Designing a nanobody against a Bacteroidota acyl carrier protein

The most distinctive residue of this site is a serine, the one on which acyl carrier proteins bear their phosphopantetheine arm. The target is an acyl carrier protein from Bacteroidota, and the binder is a 124-residue nanobody. All structures and effects on binding here are computed predictions, not measurements.

Target sequence: MKNQEIIEKINGFLVEEFEVDADKITPEANLKETLGLDSLDYVDLVVVIESNFGFKVKGEDFVGIVNFQDFYNYILSKVGEKQEVK

Starting nanobody: DVQLVESGGGLVQPGGSLRLSCAASGFTFSPRAMGWFRQAPGKEREFIGAILTRTGKTYYAVSEKGRFTISRDNSKNTLYLQMNSLRPEDTAVYYCAAYTGYEDGGPVILEYYWGQGTLVTVSS

Predicted structure:
Amino acid sequence: MKNQEIIEKINGFLVEEFEVDADKITPEANLKETLGLDSLDYVDLVVVIESNFGFKVKGEDFVGIVNFQDFYNYILSKVGEKQEVK
Amino acid sequence: DVQLVESGGGLVQPGGSLRLSCAASGFTFSPRAMGWFRQAPGKEREFIGAILTRTGKTYYAVSEKGRFTISRDNSKNTLYLQMNSLRPEDTAVYYCAAYTGYEDGGPVILEYYWGQGTLVTVSS
């Protein structure tokens, strides 16, 4: 799966699961503010990630994720690790 | 103290079914989500699916297409995994997990609580 396809998949399920306008999802936008997440809603996002990509999210993984570019980079790195390990 | 206790594992023939249970106790606050993982010999622990506590919405690994069903009995605080059409490749230790998070004056820290696991062996 190519990087752009992964980003499109991410944006698709973010729009669907969090009912956010697609045009508000930009690389520079704040993830938490744009999705309307409080501290407990991150668990919902974790479950959606694990469901869609099949890797386990570790407890510390979200600490450094602020905007959507950070989030994409995280997912792309994890998906790339699974493909390379093959 | 928080405890998750899985049960229902055992030996089953290919094509058979099992229902796993996970009894949860000792939580001060209800977990945000509960789910099932499994670990086959020599492999990493693998997500199977989860249910969100507030909405009851279920999510399954993309690789799991229709053979497994997660449900929860709120009156008994028990999570279930119904497994059908079992195959030898499903042989693993199955773990119940509780997804929690807490704020300690900084970023939210995601924590998992794990049970001890229940062994499922699928063999002729």
């Amino acid at each position: 799966m190519k990087n752009q396809e992964i980003i499109e998949k991410i944006n698709g399920f973010l729009v669907e699961e969090f009912e956010v306008d697609a045009d508000k999802i930009t690389p520079e936008a704040n993830l938490k503010e744009t999705l309307g997440l409080d501290s407990l809603d991150y668990v919902d996002l974790v479950v959606v990630i694990e469901s869609n990509f099949g890797f386990k999210v570790k407890g510390e993984d979200f600490v450094g994720i602020v905007n959507f570019q950070d989030f994409y980079n995280y997912i792309l790195s994890k998906v790339g690790e699974k493909q390379e390990v093959k | 103290d928080v405890q998750l206790v899985e049960s229902g594992g055992g030996l089953v023939q290919p094509g058979g079914s099992l229902r796993l249970s996970c009894a949860a106790s000792g939580f001060t606050f209800s977990p945000r989500a509960m789910g099932w993982f499994r670990q086959a010999p020599g492999k990493e622990r693998e997500f199977i699916g989860a249910i969100l506590t507030r909405t009851g919405k279920t999510y399954y690994a993309v690789s799991e297409k229709g053979r497994f069903t997660i449900s929860r009995d709120n009156s008994k605080n028990t999570l279930y995994l119904q497994m059908n059409s079992l195959r030898p490749e499903d042989t693993a230790v199955y773990y119940c997990a509780a997804y929690t998070g807490y704020e300690d004056g900084g970023p939210v820290i995601l924590e998992y609580y794990w049970g001890q696991g229940t062994l499922v062996t699928v063999s002729s």

Numbering runs sequentially along each chain, not by an antibody scheme. The target's serine, S39, begins a helix that displays hydrophobic L40, Y42, V43, V46 and V47 among acidic D41, D44 and E50. The nanobody meets it with three loops, CDR1, CDR2 and CDR3, and part of its framework. Each variant is compared with the working design, the best so far, which is initially the starting nanobody.

With L52T in CDR2 and T100F in CDR3, is the binder predicted to attach better? Yes, it is. L52 lies against target D44 and V47. The smaller, polar threonine keeps those contacts and hydrogen bonds to target E17, while binder T53 gains hydrogen bonds to D44 and binder R32 leaves target L40 and V43. Position 100 only grazes target V43, before and after. A hydroxyl may suit this acidic patch, but neither mutation can be credited separately. Both enter the working design.

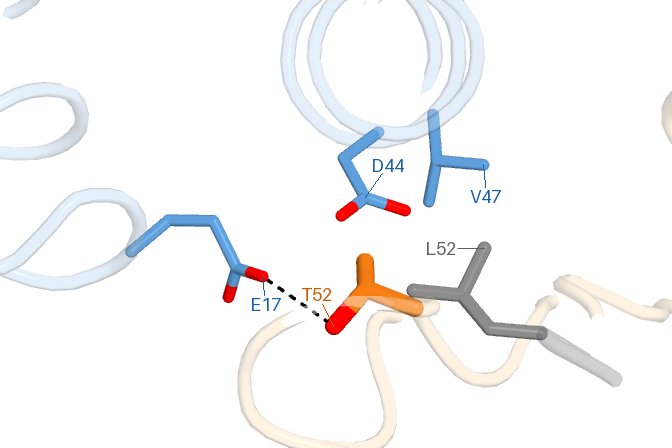
L52T beside target E17, D44 and V47, with the old side chain gray, the new one orange and target residues blue. In every panel, a dashed line is a polar contact in that particular model; a bond that most other predictions lack is treated as absent in the text.

Should the CDR3 variant G101Q, E103R and L110Y be considered a downgrade? Yes, a predicted downgrade. Q101 hydrogen bonds to the target backbone at S39 and V43, which glycine only brushes, and Y110 spreads onto target Y42 and F62. However, reversing the charge at 103 removes a salt bridge to target K32, and binder T52 loses target E17. These losses may outweigh the added contact.

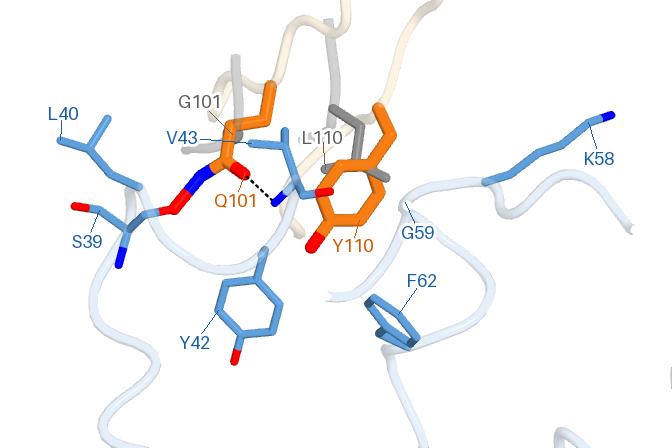
L110Y and G101Q near target S39, L40, Y42, V43 and F62.

Does the CDR3 variant Y112W retain less affinity than the working design? Yes, it is predicted to retain far less. Y112 just skims target V46 and V57. Tryptophan settles against target V43 instead, and binder Y99 loses its contact with target V47. The larger ring system plausibly disturbs the way CDR3 sits on the helix.

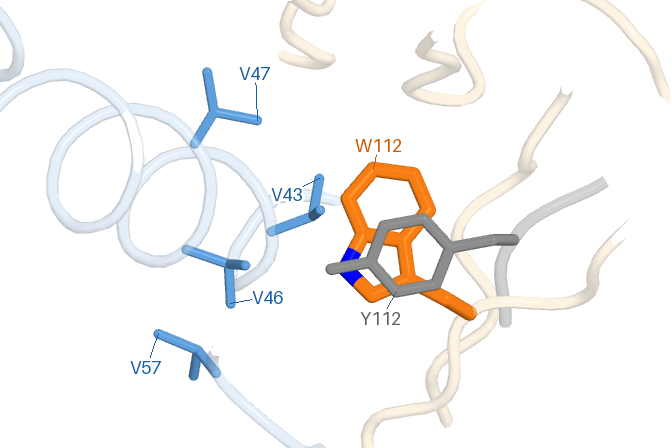
Y112W with target V43, V46, V47 and V57.

What is the predicted effect of Y99N, in CDR3, on binding? Negative, and strongly so. Y99 covers target V43 and V47, in the hydrophobic middle of the site. With asparagine the nanobody cannot be placed reliably, so there are no new contacts to read. A short polar amide is probably a poor substitute for an aromatic ring over these valines.

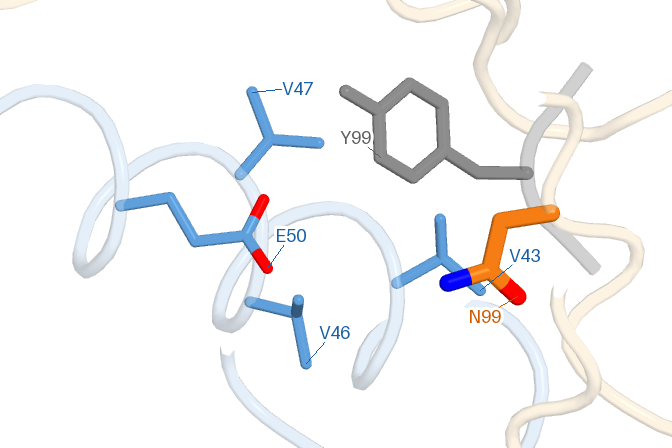
Y99N with target V43, V46, V47 and E50.

Is modelled binding gained or reduced with G101D in CDR3? Reduced. Glycine lightly touches target S39, L40 and V43. Aspartate presses on V43, and binder T52 again loses target E17. A carboxylate seems ill suited to a hydrophobic spot on an acidic helix. Since the variant containing neutral Q101 also falls behind, the loop may simply need glycine's small size or flexibility.

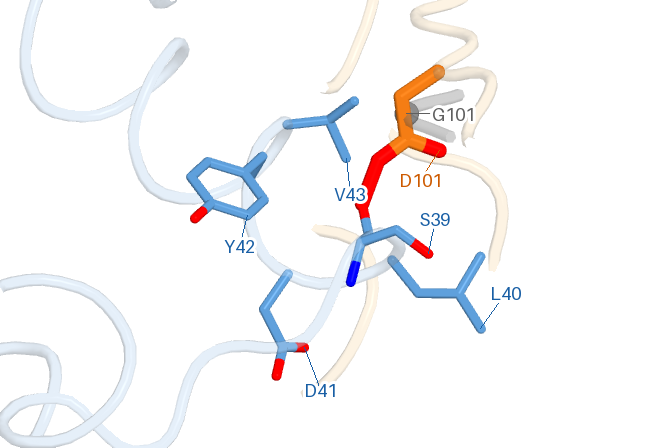
G101D beside the target stretch from S39 to V43.

Should a variant with T52N in CDR2 and V108I in CDR3 bind worse? Yes, it is expected to bind worse. The binder's new asparagine hydrogen bonds to target D44 but gives up threonine's contacts with target E17 and V47, and binder T53 loses its bonds to D44. I108 touches target Y42 and F62 just as valine does. The larger contact changes are in CDR2, though the pairing leaves the cause open.

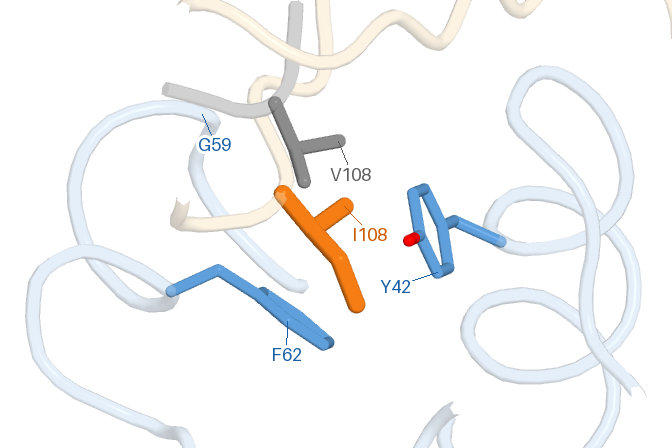
V108I with target Y42, G59 and F62.

After T52L and R54G in CDR2, together with V108I, does the binder attach better? No, predicted attachment is about as before, and the working design stays. L52 retains only target D44. Glycine at binder position 54 gives up arginine's contacts, including a salt bridge to target D41, and I108 trades target F62 for S39. Meanwhile binder R32 gains target L40, V43 and a salt bridge to D44, which may compensate.

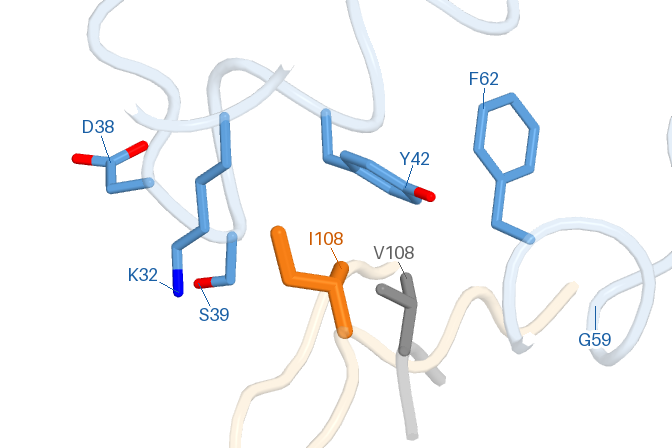
V108I among target K32, D38, S39, Y42, G59 and F62.

Would Y112T count as a downgrade? No, it is computed to be a lateral move, and it is not adopted here. In place of tyrosine's faint contacts, threonine rests against target K56 and hydrogen bonds to it. Binder Y99 gains target V46 and E50, while binder T52 loses target E17. Set beside Y112W, this suggests that the position tolerates shrinking much better than growing.

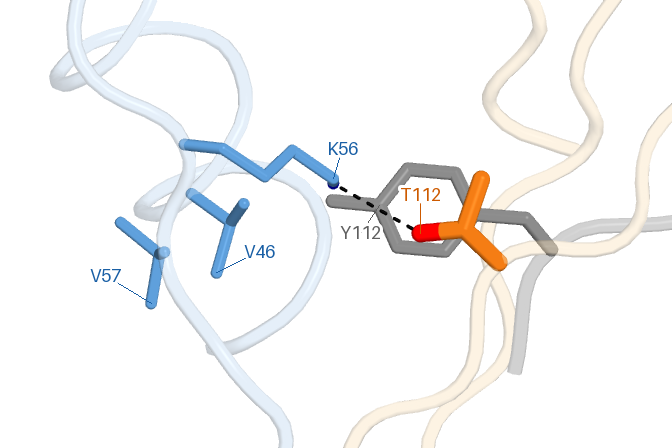
Y112T with target V46, K56 and V57.

Does the CDR2 variant T52V and Y59K hold less affinity? Yes, far less, by prediction. Both original side chains hydrogen bond to target E17, and Y59 also lies across target V47, V48 and S51. The variant has no dependable modelled placement. Valine lacks the hydroxyl, and lysine, although its charge suits E17, lacks the flat ring. Either loss could contribute.

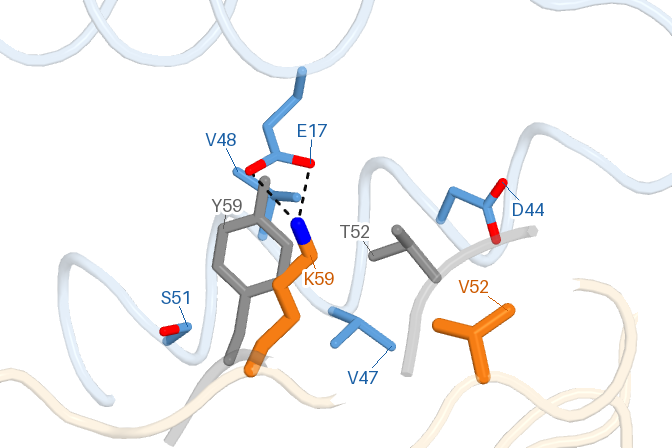
Y59K and T52V with target E17, D44, V47, V48 and S51.

What is the predicted effect of combining M34L in CDR1 with V108I and Y112T? Positive. I108 lies against target S39 and Y42, where valine meets Y42 and F62, and T112 adds its hydrogen bond to target K56. Binder R32 engages target L40, V43 and D44 as binder T52 lets go of E17 and D44, so those threonine contacts appear dispensable. Position 34 has no lasting target contact with either side chain. Y112T alone is neutral, so the gain presumably needs one or both of its companions. All three mutations join the working design.

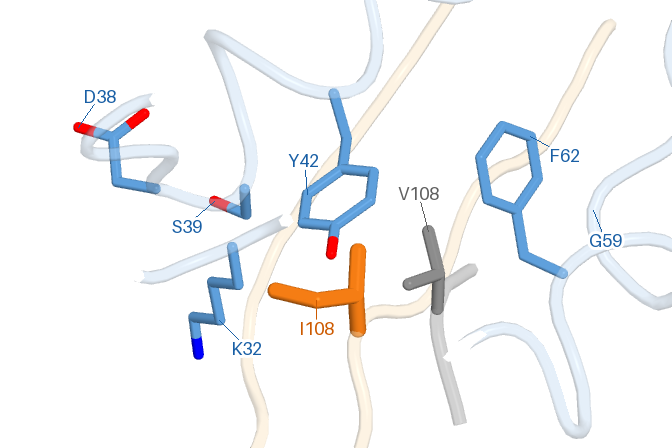
V108I near target S39, Y42 and F62.

Is predicted binding gained or reduced with I108W? Neither, so isoleucine stays. Tryptophan keeps target S39 and Y42, adds a hydrogen bond to the S39 backbone, and reaches target V43, V46 and F62. At the same time binder L110 loses target Y42, G59 and F62. The two CDR3 side chains seem to compete for one hydrophobic patch, so the bigger ring brings no net benefit.

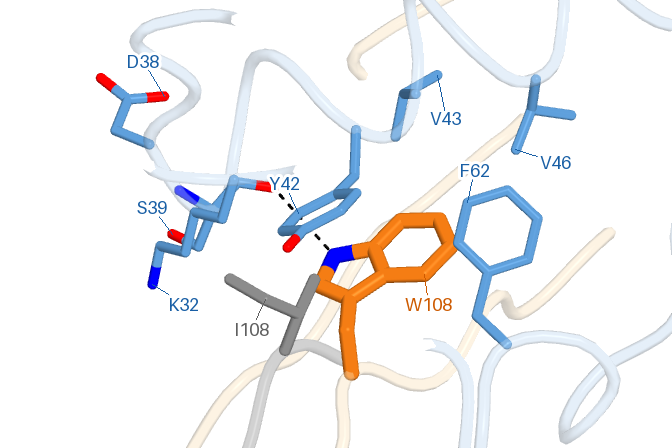
I108W with target S39, Y42, V43, V46 and F62.

Should the Y99L variant bind worse than the working design? Yes, it is expected to bind far worse. Y99 now spans target V43, V46, V47 and E50 and hydrogen bonds to E50, whereas leucine reaches only V43. Hydrophobicity alone appears insufficient. With Y99N, this points to a need for tyrosine's length and broad ring, and perhaps its hydroxyl.

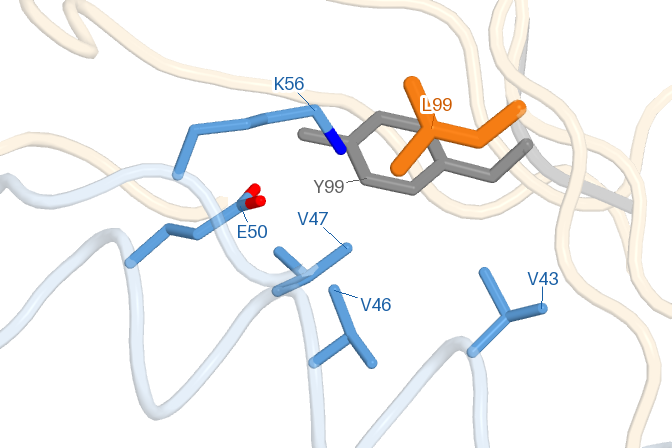
Y99L with target V43, V46, V47, E50 and K56.

Does the binder attach better after P107R in CDR3? Yes, it is predicted to attach better. Neither proline nor arginine makes a steady target contact here, so the contacts do not explain the gain. A positive charge near an acidic protein might help, as might a less constrained backbone, but both ideas are conjecture. P107R is carried into the working design.

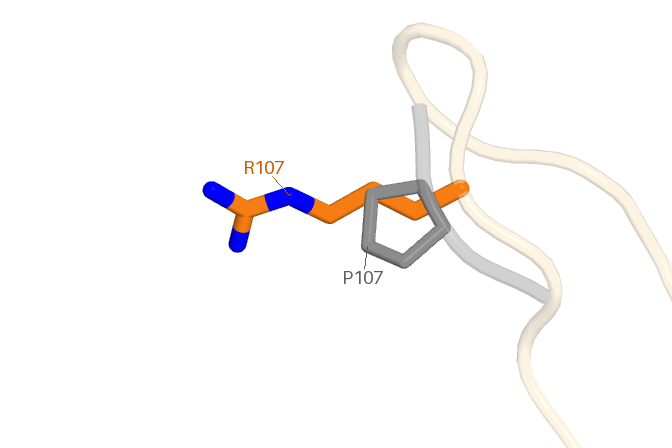
P107R, with no target residue near enough to be drawn.

Is the CDR3 variant Y99N, E103R and I108K a downgrade? Yes, a large predicted one. In the working design Y99 covers the target's central valines, E103 grazes target S39, and I108 meets S39 and Y42. The variant cannot be positioned with confidence. Y99N is very damaging alone in an earlier design and could account for this, so little can be concluded about the two positive side chains.

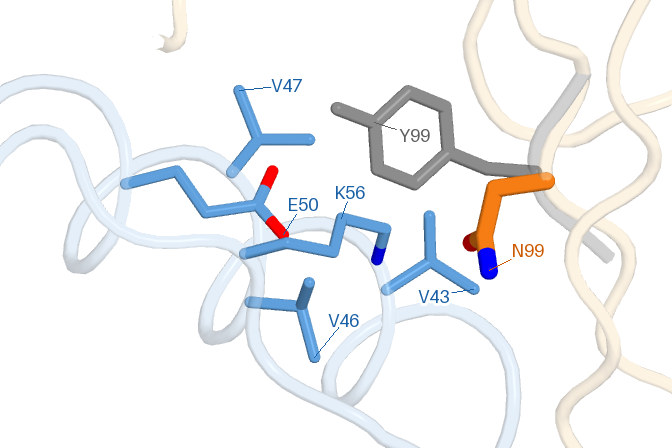
Y99N, with the variant laid onto the earlier design's pose, beside target V43, V46, V47, E50 and K56.

What effect do R32W in CDR1 and Y102N in CDR3 have on computed binding? A negative one. R32 lies along target L40 and V43 and forms a salt bridge with target D44. Tryptophan keeps the hydrophobic contacts and adds target S39, but has no charge to pair with D44. N102 loses tyrosine's light touch on S39, and binder L110 leaves target Y42 and F62. The missing salt bridge is a plausible cause, though it is not isolated.

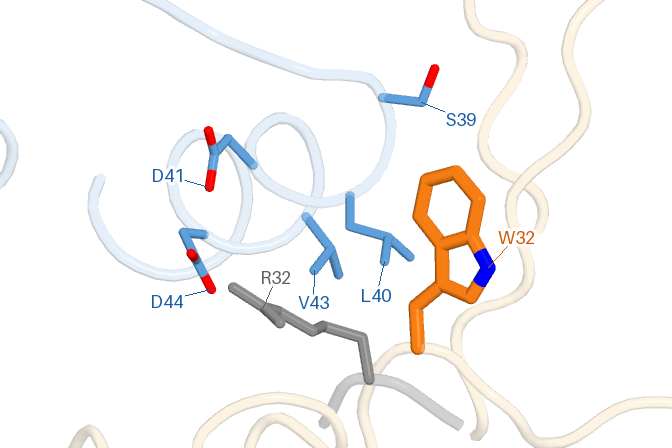
R32W with target S39, L40, D41, V43 and D44.

Is binding expected to be gained or reduced with F100M and L110V in CDR3? Reduced. Position 100 only skims target V43 with either side chain. L110 reaches target Y42, G59 and F62, while the shorter valine keeps Y42 and shifts to target V43 and V46. Leucine's reach may matter, although F100M could also alter the loop's shape.

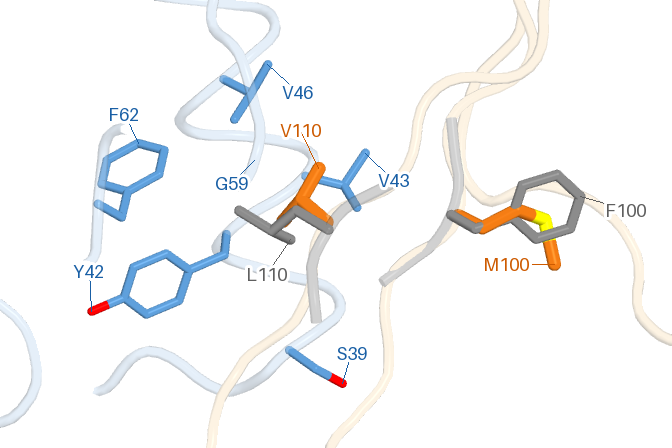
L110V and F100M with target Y42, V43, V46, G59 and F62.

Should Y59I in CDR2, paired with Y102N, bind worse than the working design? Yes, its predicted binding is worse. Isoleucine keeps target V47 and adds V48 and S51, but loses tyrosine's hydrogen bond to target E17. Position 102 stays at the fringe of target S39. The lost bond offers a likely reason, yet Y102N appears in both this variant and the R32W one and may share the responsibility.

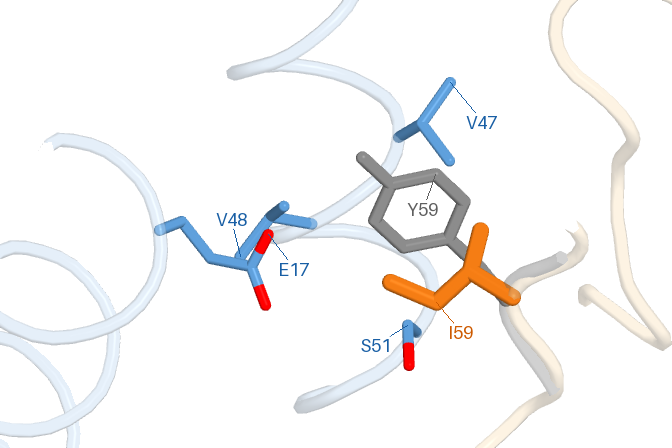
Y59I with target E17, V47, V48 and S51.

After R54S in CDR2, does the binder attach better? No, it is modelled to attach about as before, and arginine stays. In this working design R54 has no persistent target contact, and serine makes none either. The position appears tolerant, and the result suggests that positive charge is not equally useful everywhere on the binder.

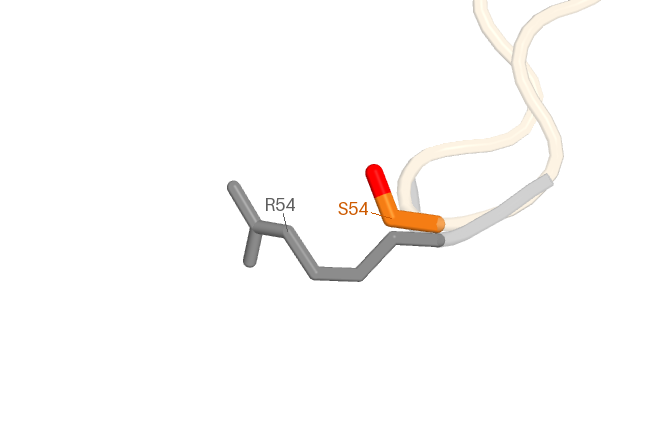
R54S, with no target residue close enough to be shown.

The best design overall carries M34L, L52T, T100F, P107R, V108I and Y112T. It is predicted to bind far better than the starting nanobody, with moderate confidence in the modelled interface.

Final sequence: DVQLVESGGGLVQPGGSLRLSCAASGFTFSPRALGWFRQAPGKEREFIGAITTRTGKTYYAVSEKGRFTISRDNSKNTLYLQMNSLRPEDTAVYYCAAYFGYEDGGRIILETYWGQGTLVTVSS

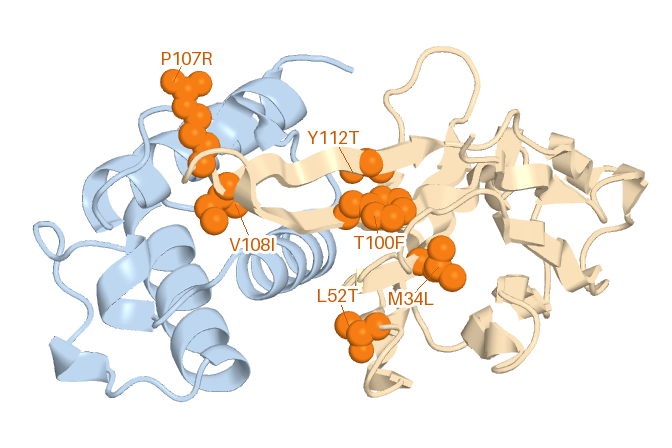
The whole final complex, with the target pale blue, the binder pale orange and side chains that differ from the start as orange spheres.

The predictions favor a binder that covers the hydrophobic face of the target helix and offers polar partners to the acids around it. The clearest preference is tyrosine at binder position 99, lying over target V43, V46 and V47 and hydrogen bonding to E50. Binder Y59 follows the same principle with target V47 and E17, as does binder R32 with target L40, V43 and D44, although support for these two comes from combined mutations.

Around that core, the favored design has hydrophobic I108 and L110 against target Y42, with tryptophan tolerated at 108, and small, polar T112 against target K56. The framework contributes too: binder F37 and W114 touch K56, binder F47 meets target E50, S51 and G54, and the backbones of binder Y60 and V62 hydrogen bond to S51. Arginine is preferred to proline at binder position 107, despite making no steady contact.

In the binder, the predictions argue most strongly against asparagine or leucine at 99, tryptophan at 112, and the pair T52V and Y59K. They also favor keeping glycine at 101 and, less certainly, leucine at 110. Extra contact from a larger side chain deserves caution on this target, because in the models it repeatedly comes with the loss of contacts elsewhere in the interface.